The starting design is a nanobody modelled against a HEPN domain-containing protein from Thermoanaerobacter, where it sits on a mostly helical surface.

Target sequence: MYDTVAFHCQQAVEKYLKGYLIFYGSSIKKTHDLTVLCNMCTNYNEGFKDFFDDCKFLTVFYNEIKYPPAETYEEVTKEEAQKAFEIAQKIRGFVLEQINS

Starting nanobody: QVQLQESGGGSVQAGGSLRLSCVASGSIASMDIMDWYRQAPGKQRELVAGIFSQGIALYGDFVKGRFTISRDNAKNTVYLQMDSLKPEDTAVYYCAALLMERSGGLYDYWGHGTQVTVSS

This is the structural model for those sequences.
């Protein structure tokens, strides 16, 4: 299910951004909004500005209800899941490069 | 701590096939994502394929149906079947795994890579 893929990608990026902030000693907001987290990361590395639109796209895939009712849920397309996956892997690489250097 | 070890790399003529294997030292059944990356000299690392815990596989655009990712949870192994190889596929191929714990932990595991060389 592509919705589960997109959700995992959103969750992965959330955790990478929070891990980045923890690495640099920032206090962490309890949020799932990737645009908020991305903006906080720019305080430490302006390169995160390049991911703001990516985070805006990805943050909509967060879902507190693991199995939402079908009639209230827009189906995630393969193309959206593919884009989410590419974004997640791009941010994964960027964060790991920063904290491992 | 999970360790990943790639194998199956080597030299092959254009149009040939290779099957890469990635053996994990622990269970891969709980990993949220298992994936393959590649990096050619002087180039950025790029995504080749990923397989999610529910079995959905996604591929980089350059793959164009030539590669297939799969996994065998009983053997703790992820595979990359590479067909119709081109000289452009020459790179070091890396296996990676991601585990996201409900408690908030993130575990990002990487192999050491295996060389694939495709001759004209």

Residues are numbered sequentially along each chain, without an antibody numbering scheme. Every structure and outcome here is a computer prediction, and none is a laboratory measurement.

The binder's CDR2 lies along the target's first helix and reaches across to its F85, which the binder's framework residue L47 also touches. CDR3 covers the target's stretch from H8 to Y16. On the polar side, the binder's D35 and D108 form salt bridges with the target's R92, and its Y37 and the backbone of its Y59 hydrogen-bond to the target's Q89 and Q82, respectively. Each mutant is built on the current lead, the best design so far, and compared with it. Replacements always refer to the binder.

The first mutant is F52V, in CDR2, where the phenylalanine rests against the target's V5, H8, C9 and F85. Predicted binding suffers badly, and no reliable pose emerges. Valine is hydrophobic too, but it is probably too short to span the space between the target's first helix and F85.

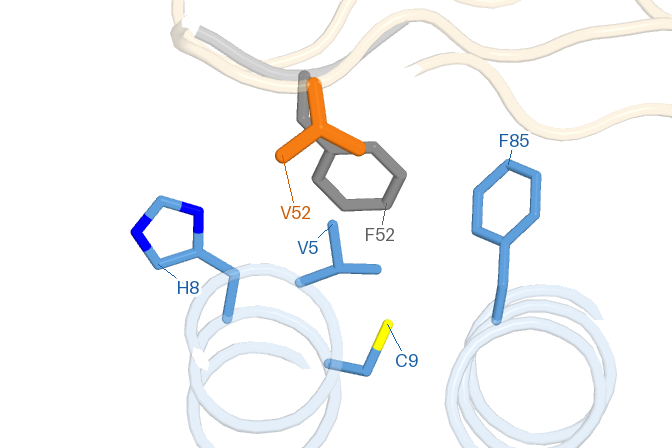
F52V overlaid on the earlier pose near the target's V5, H8, C9 and F85, with the old side chain gray, the new one orange and target residues blue. Throughout, dashed lines are the polar contacts of just the one model drawn; the text goes by what most predictions agree on, which may be fewer bonds.

Next comes L58H+G105L. In CDR2, L58 contacts the target's A81 and F85, while G105 in CDR3 only grazes its K15. This mutant is predicted to perform far worse than the current lead, and its placement is uncertain. A polar ring may suit the leucine's site poorly, or the loop may need its flexible glycine; the two effects cannot be separated.

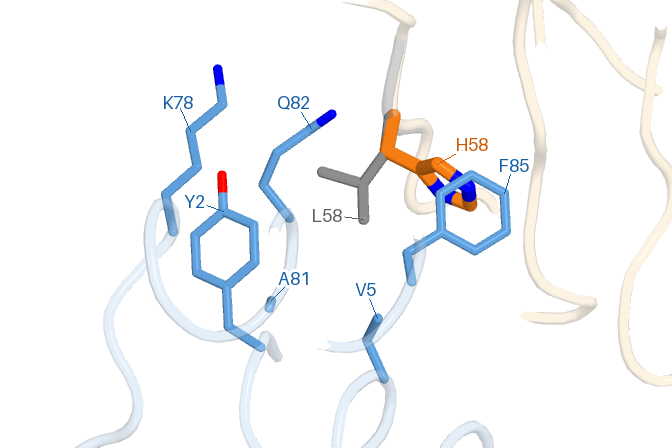
L58H overlaid on the earlier pose, near the target's A81, Q82 and F85.

G104D changes a CDR3 glycine that just brushes the target's K15. The replacement is predicted to strengthen the interaction, and it joins the current lead. The aspartate lies against the target's K18 and forms a salt bridge with it, while the backbone of the binder's S103 gains a hydrogen bond to K15. These gains apparently outweigh having the target's negative E14 nearby.

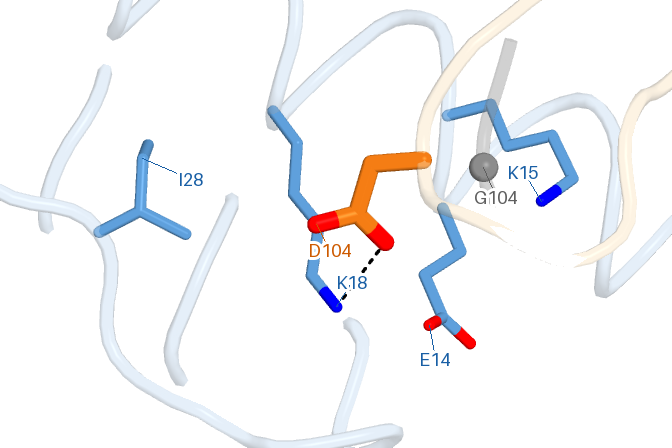
G104D with the target's E14, K15, K18 and I28.

L58F puts an aromatic ring in place of the leucine that leans on the target's F85. The modelled hold on the target loosens sharply, with no dependable pose. Both side chains are nonpolar, so the likely difficulty is fitting a larger, flatter group into this space.

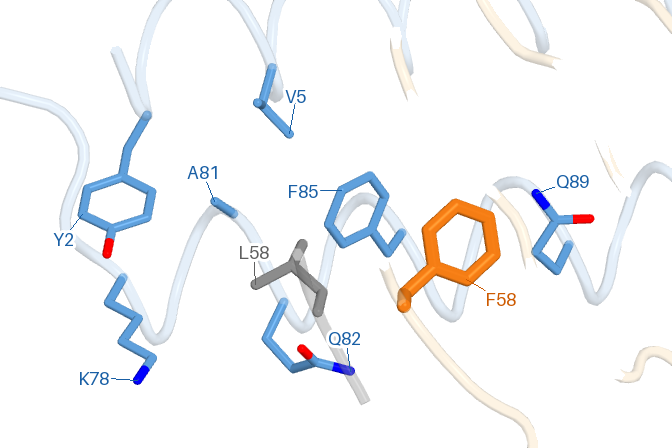
L58F among target residues including A81, Q82 and F85.

Q54D replaces the CDR2 glutamine that touches the target's T4. With it in place, predicted binding falls steeply, and the binder finds no convincing position. A shorter, charged side chain may lose that contact while being costly to shield from water.

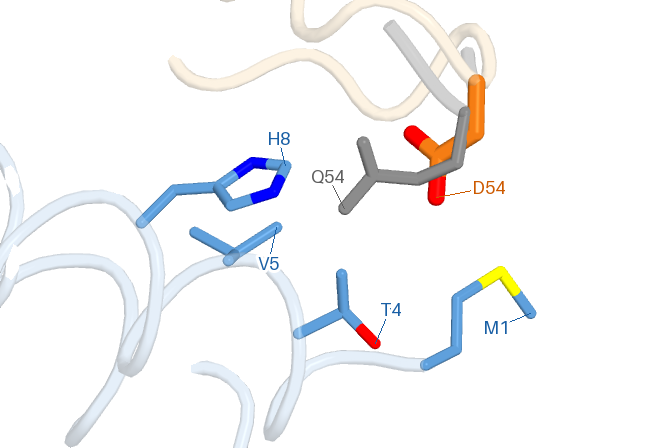
Q54D overlaid on the earlier pose, beside the target's M1, T4, V5 and H8.

M100S shortens a CDR3 methionine nestled among the target's H8, Q11, A12 and K15. For this binder, the replacement is expected to hinder binding severely, and the complex has no trustworthy arrangement. Methionine's long, flexible chain can follow a helix surface, and serine presumably leaves most of that space empty.

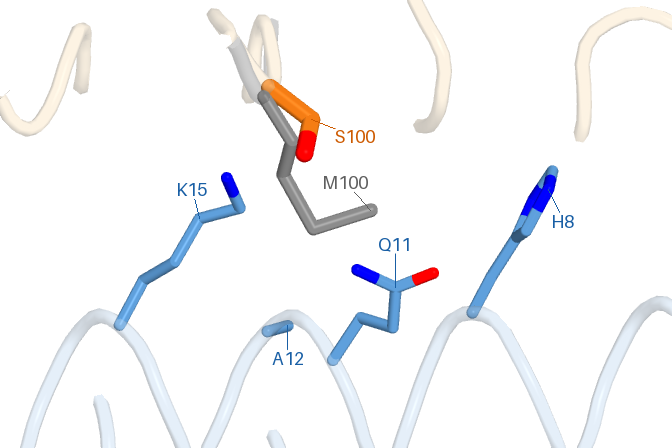
M100S with the target's H8, Q11, A12 and K15.

L106S alters another CDR3 residue, a leucine lying against the target's K15 and Y16. Computed binding suffers heavily, again without a credible pose. Although lysine and tyrosine have polar tips, their carbon chain and ring offer nonpolar surface, which leucine probably covers much better than serine can.

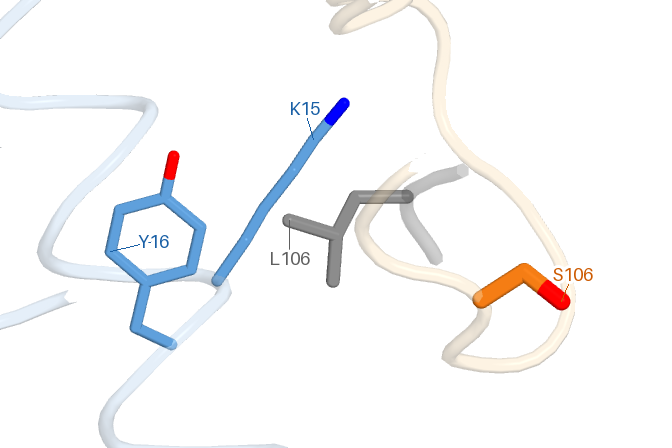
L106S beside the target's K15 and Y16.

G50D adds a charged side chain at a CDR2 glycine in faint contact with the target's F85. The mutant performs worse than the current lead in the prediction. The binder adopts a different pose, in which D50 contacts the target's K15 and forms a salt bridge with it. The original arrangement may have no room for a side chain here, and an attractive new contact does not guarantee a better interface overall.

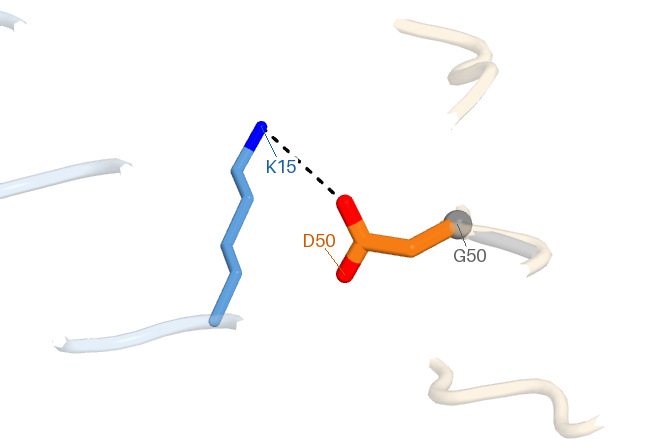
G50D and the target's K15, with the previous binder overlaid on the mutant's pose.

D108V removes the CDR3 carboxylate that hydrogen-bonds to the target's Y16 and pairs with its R92. The replacement leaves the predicted strength of the interaction about where it was, and it is not kept. The pose changes, however, and V108 touches the target's H8. Because a different arrangement is being judged, the tie does not show that the aspartate is dispensable in the original one.

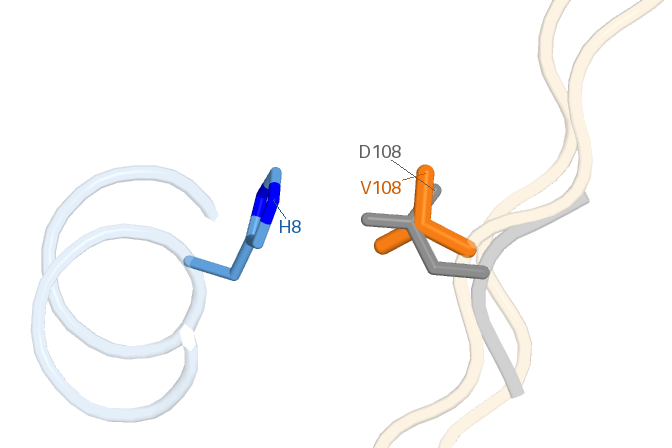
D108V and the target's H8, with the previous binder overlaid on the mutant's pose.

Q54F returns to the glutamine beside the target's T4. The predicted hold tightens greatly, and this mutant becomes the current lead. The ring lies across the target's M1, T4, V5 and H8. Elsewhere, the binder's D32 gains contact with H8, and its F52 loses contact with the target's C9. Broad nonpolar coverage of the start of this helix probably explains the gain, and would also explain why aspartate fared poorly.

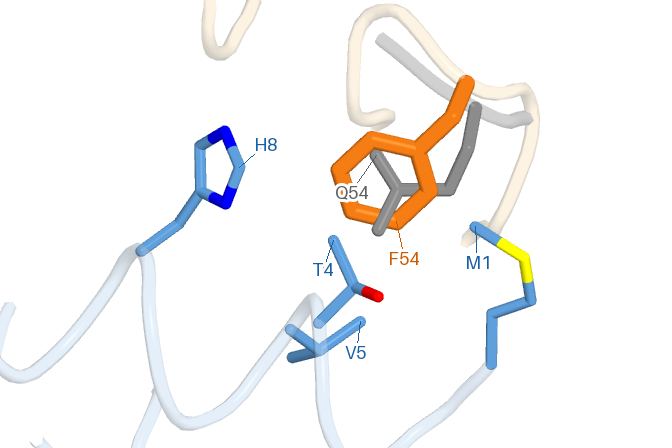
Q54F with the target's M1, T4, V5 and H8.

L58E introduces a negative charge at the leucine next to the target's F85. With it in place, modelled binding falls a long way. The binder shifts to another pose, where E58 only skims the target's K18 and I22. Taken with L58F, this suggests that the site needs both leucine's nonpolar character and something like its shape.

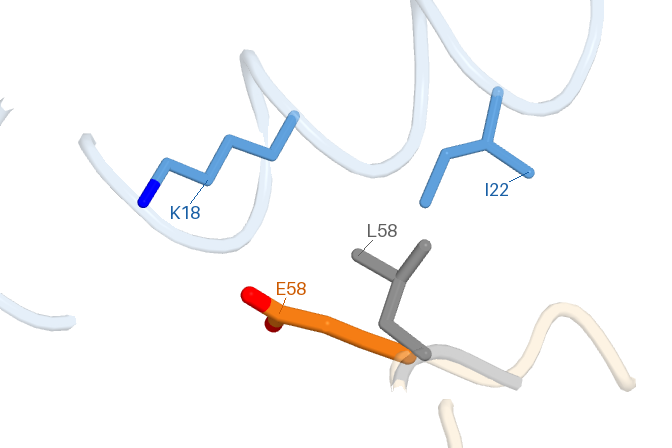
L58E near the target's K18 and I22, with the previous binder overlaid on the mutant's pose.

F52W+E101I enlarges the ring that touches the target's V5, H8 and F85, and replaces a CDR3 glutamate whose backbone hydrogen-bonds to its K15. The pair is predicted to hinder binding greatly. In a rearranged complex, W52 meets the target's K15, Y16 and G19, and I101 meets its A12, Y16, A88, Q89 and R92. Tryptophan may be too bulky for the original site, but the isoleucine could equally be drawing the binder away.

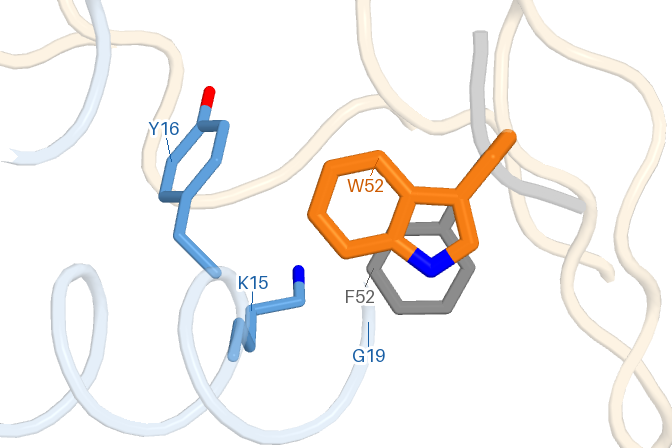
F52W near the target's K15, Y16 and G19, with the previous binder overlaid on the mutant's pose.

A29R+S30T changes neighbouring CDR1 residues, neither of which consistently touches the target. Predicted binding improves, and both replacements enter the current lead. The new side chains make no lasting contact either. The binder's L58 picks up the target's Q82, while its D32 loses contact with H8 and its Y37 loses a hydrogen bond to R92. These shifts do not explain the gain, and neither replacement can be credited alone.

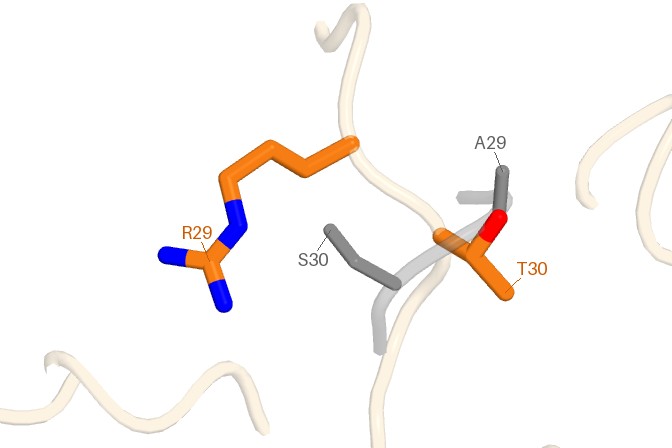
A29R+S30T, with the previous binder overlaid on the mutant's pose and no target residue close enough to draw.

I56L swaps a CDR2 isoleucine, which contacts the target's M1, Y2 and V5, for its isomer. The mutant is predicted to perform worse than the current lead. Leucine touches the same residues, so the contacts alone give no reason. Isoleucine branches closer to the backbone, which may give a snugger fit or a steadier loop.

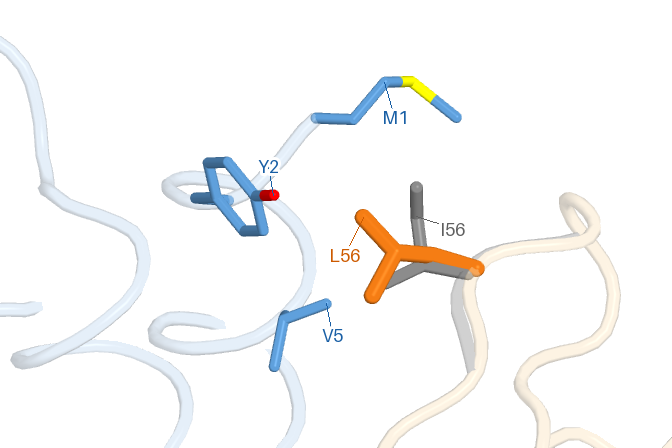
I56L with the target's M1, Y2 and V5.

D108S puts a small, neutral side chain in place of the aspartate that rests on the target's Y16, hydrogen-bonds to it and pairs with its R92. The computed interaction weakens drastically, and no pose is well supported. Serine cannot make the salt bridge, which probably helps secure this arrangement. That fits the earlier valine mutant, which held level only in another pose.

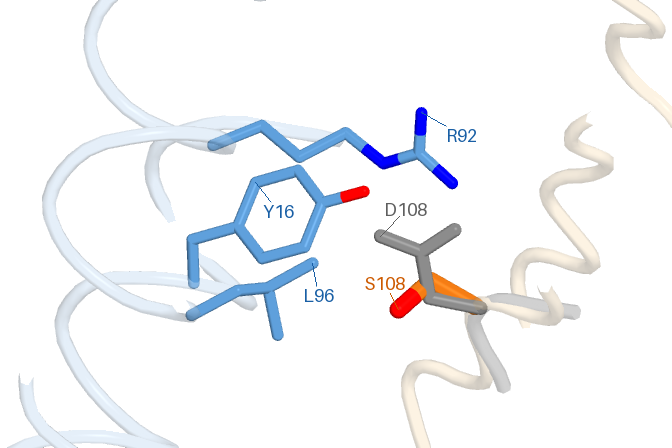
D108S with the target's Y16, R92 and L96.

F54Q+D104G restores two starting residues, removing the ring on the target's T4, V5 and H8 and the salt bridge to its K18. The predicted hold loosens greatly. Q54 makes only glancing contact with the start of the helix, G104 hardly reaches the target's K15, and the backbone hydrogen bond from the binder's S103 to K15 disappears. This agrees with the separate gains from Q54F and G104D, and shows that the CDR1 replacements cannot stand in for them.

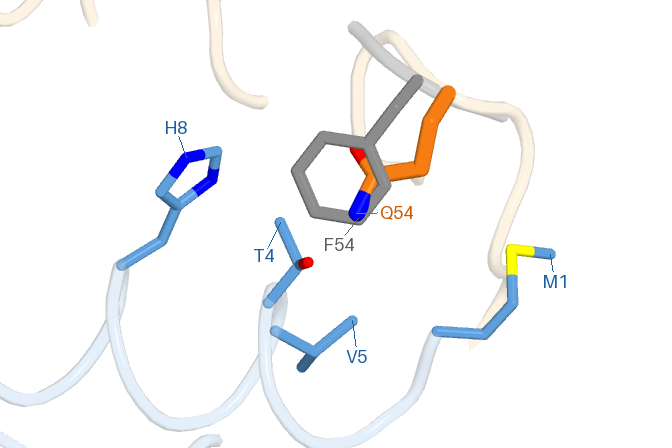
F54Q with the target's M1, T4, V5 and H8.

F54N+D108V takes away the same ring on the target's T4, V5 and H8, along with the aspartate engaging its Y16 and R92. Predicted binding drops sharply, leaving no reliable pose. Asparagine probably covers the helix poorly, like the other polar residues at 54. Valine's earlier tie came in a different design and pose, so it may share the blame.

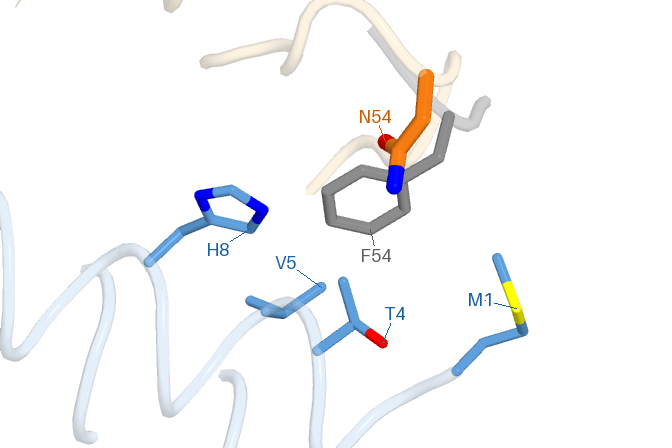
F54N with the target's M1, T4, V5 and H8.

R102S trims a CDR3 arginine that makes only marginal contact with the target's K15. The replacement is essentially neutral for predicted binding, and the current lead stays. Serine grazes K15 just as lightly, suggesting that neither the length nor the charge of this side chain contributes much.

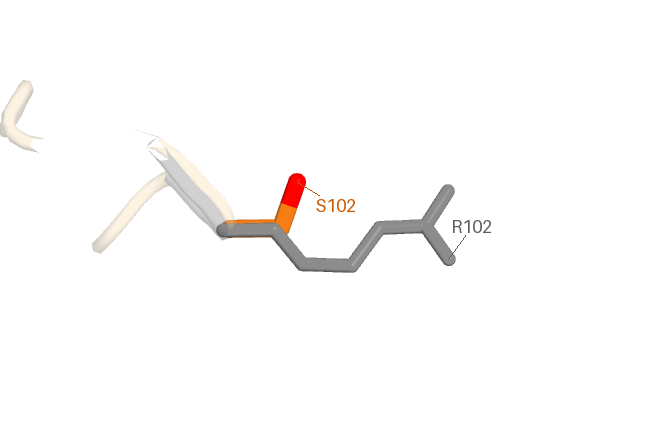
R102S, with no target residue close enough to draw.

G50L puts a nonpolar side chain on the glycine at the edge of the target's F85. Modelled binding suffers greatly. The binder takes up another pose, with L50 against the target's K15. Since charged and nonpolar replacements both displace it, lack of room is the likeliest explanation, although glycine's backbone flexibility may also matter.

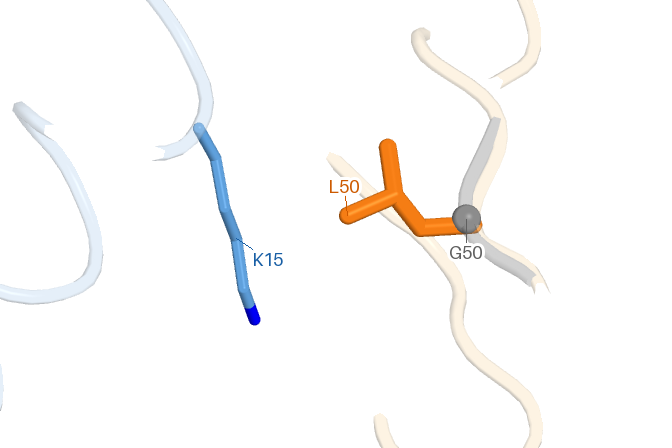
G50L and the target's K15, with the previous binder overlaid on the mutant's pose.

The best design overall carries A29R+S30T+Q54F+G104D. It is predicted to bind far better than the starting nanobody, and its interface is modelled with confidence.

Final nanobody: QVQLQESGGGSVQAGGSLRLSCVASGSIRTMDIMDWYRQAPGKQRELVAGIFSFGIALYGDFVKGRFTISRDNAKNTVYLQMDSLKPEDTAVYYCAALLMERSDGLYDYWGHGTQVTVSS

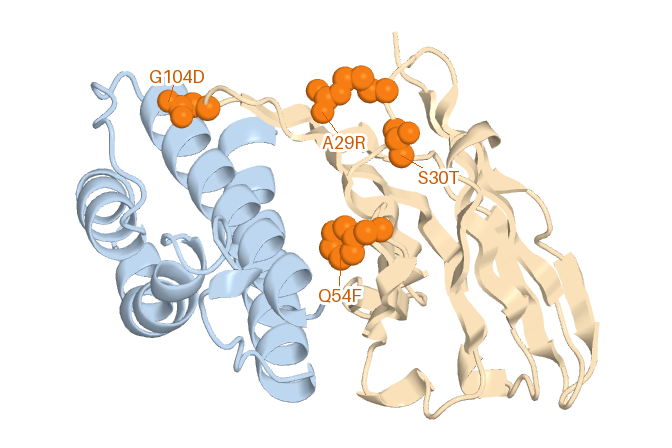
The whole final complex, with the target pale blue, the binder pale orange and side chains that differ from the start as orange spheres.

For this target, the predictions favor well-fitted nonpolar coverage of the first helix and the neighbouring F85. In CDR2, that means phenylalanine at 54 over the target's T4, V5 and H8, phenylalanine at 52 between that helix and F85, isoleucine at 56 by M1, Y2 and V5, and leucine at 58 against F85. In CDR3, methionine at 100 and leucine at 106 extend the coverage to the target's K15 and Y16.

Around this core, the predictions favor aspartates facing the target's positive residues, at binder position 104 for K18 and at 108 for R92. The binder's D35 also pairs with R92, though it is never varied. R29 and T30 help as a pair for unclear reasons, and position 102 tolerates serine.

The changes to avoid, on this computed evidence, are a side chain at 50, small polar residues at 54, 100 or 106, serine at 108, a smaller residue at 52, and a charge or larger ring at 58. Even swapping isoleucine for leucine at 56 has a predicted cost, so a hydrophobic residue needs a matching shape as well.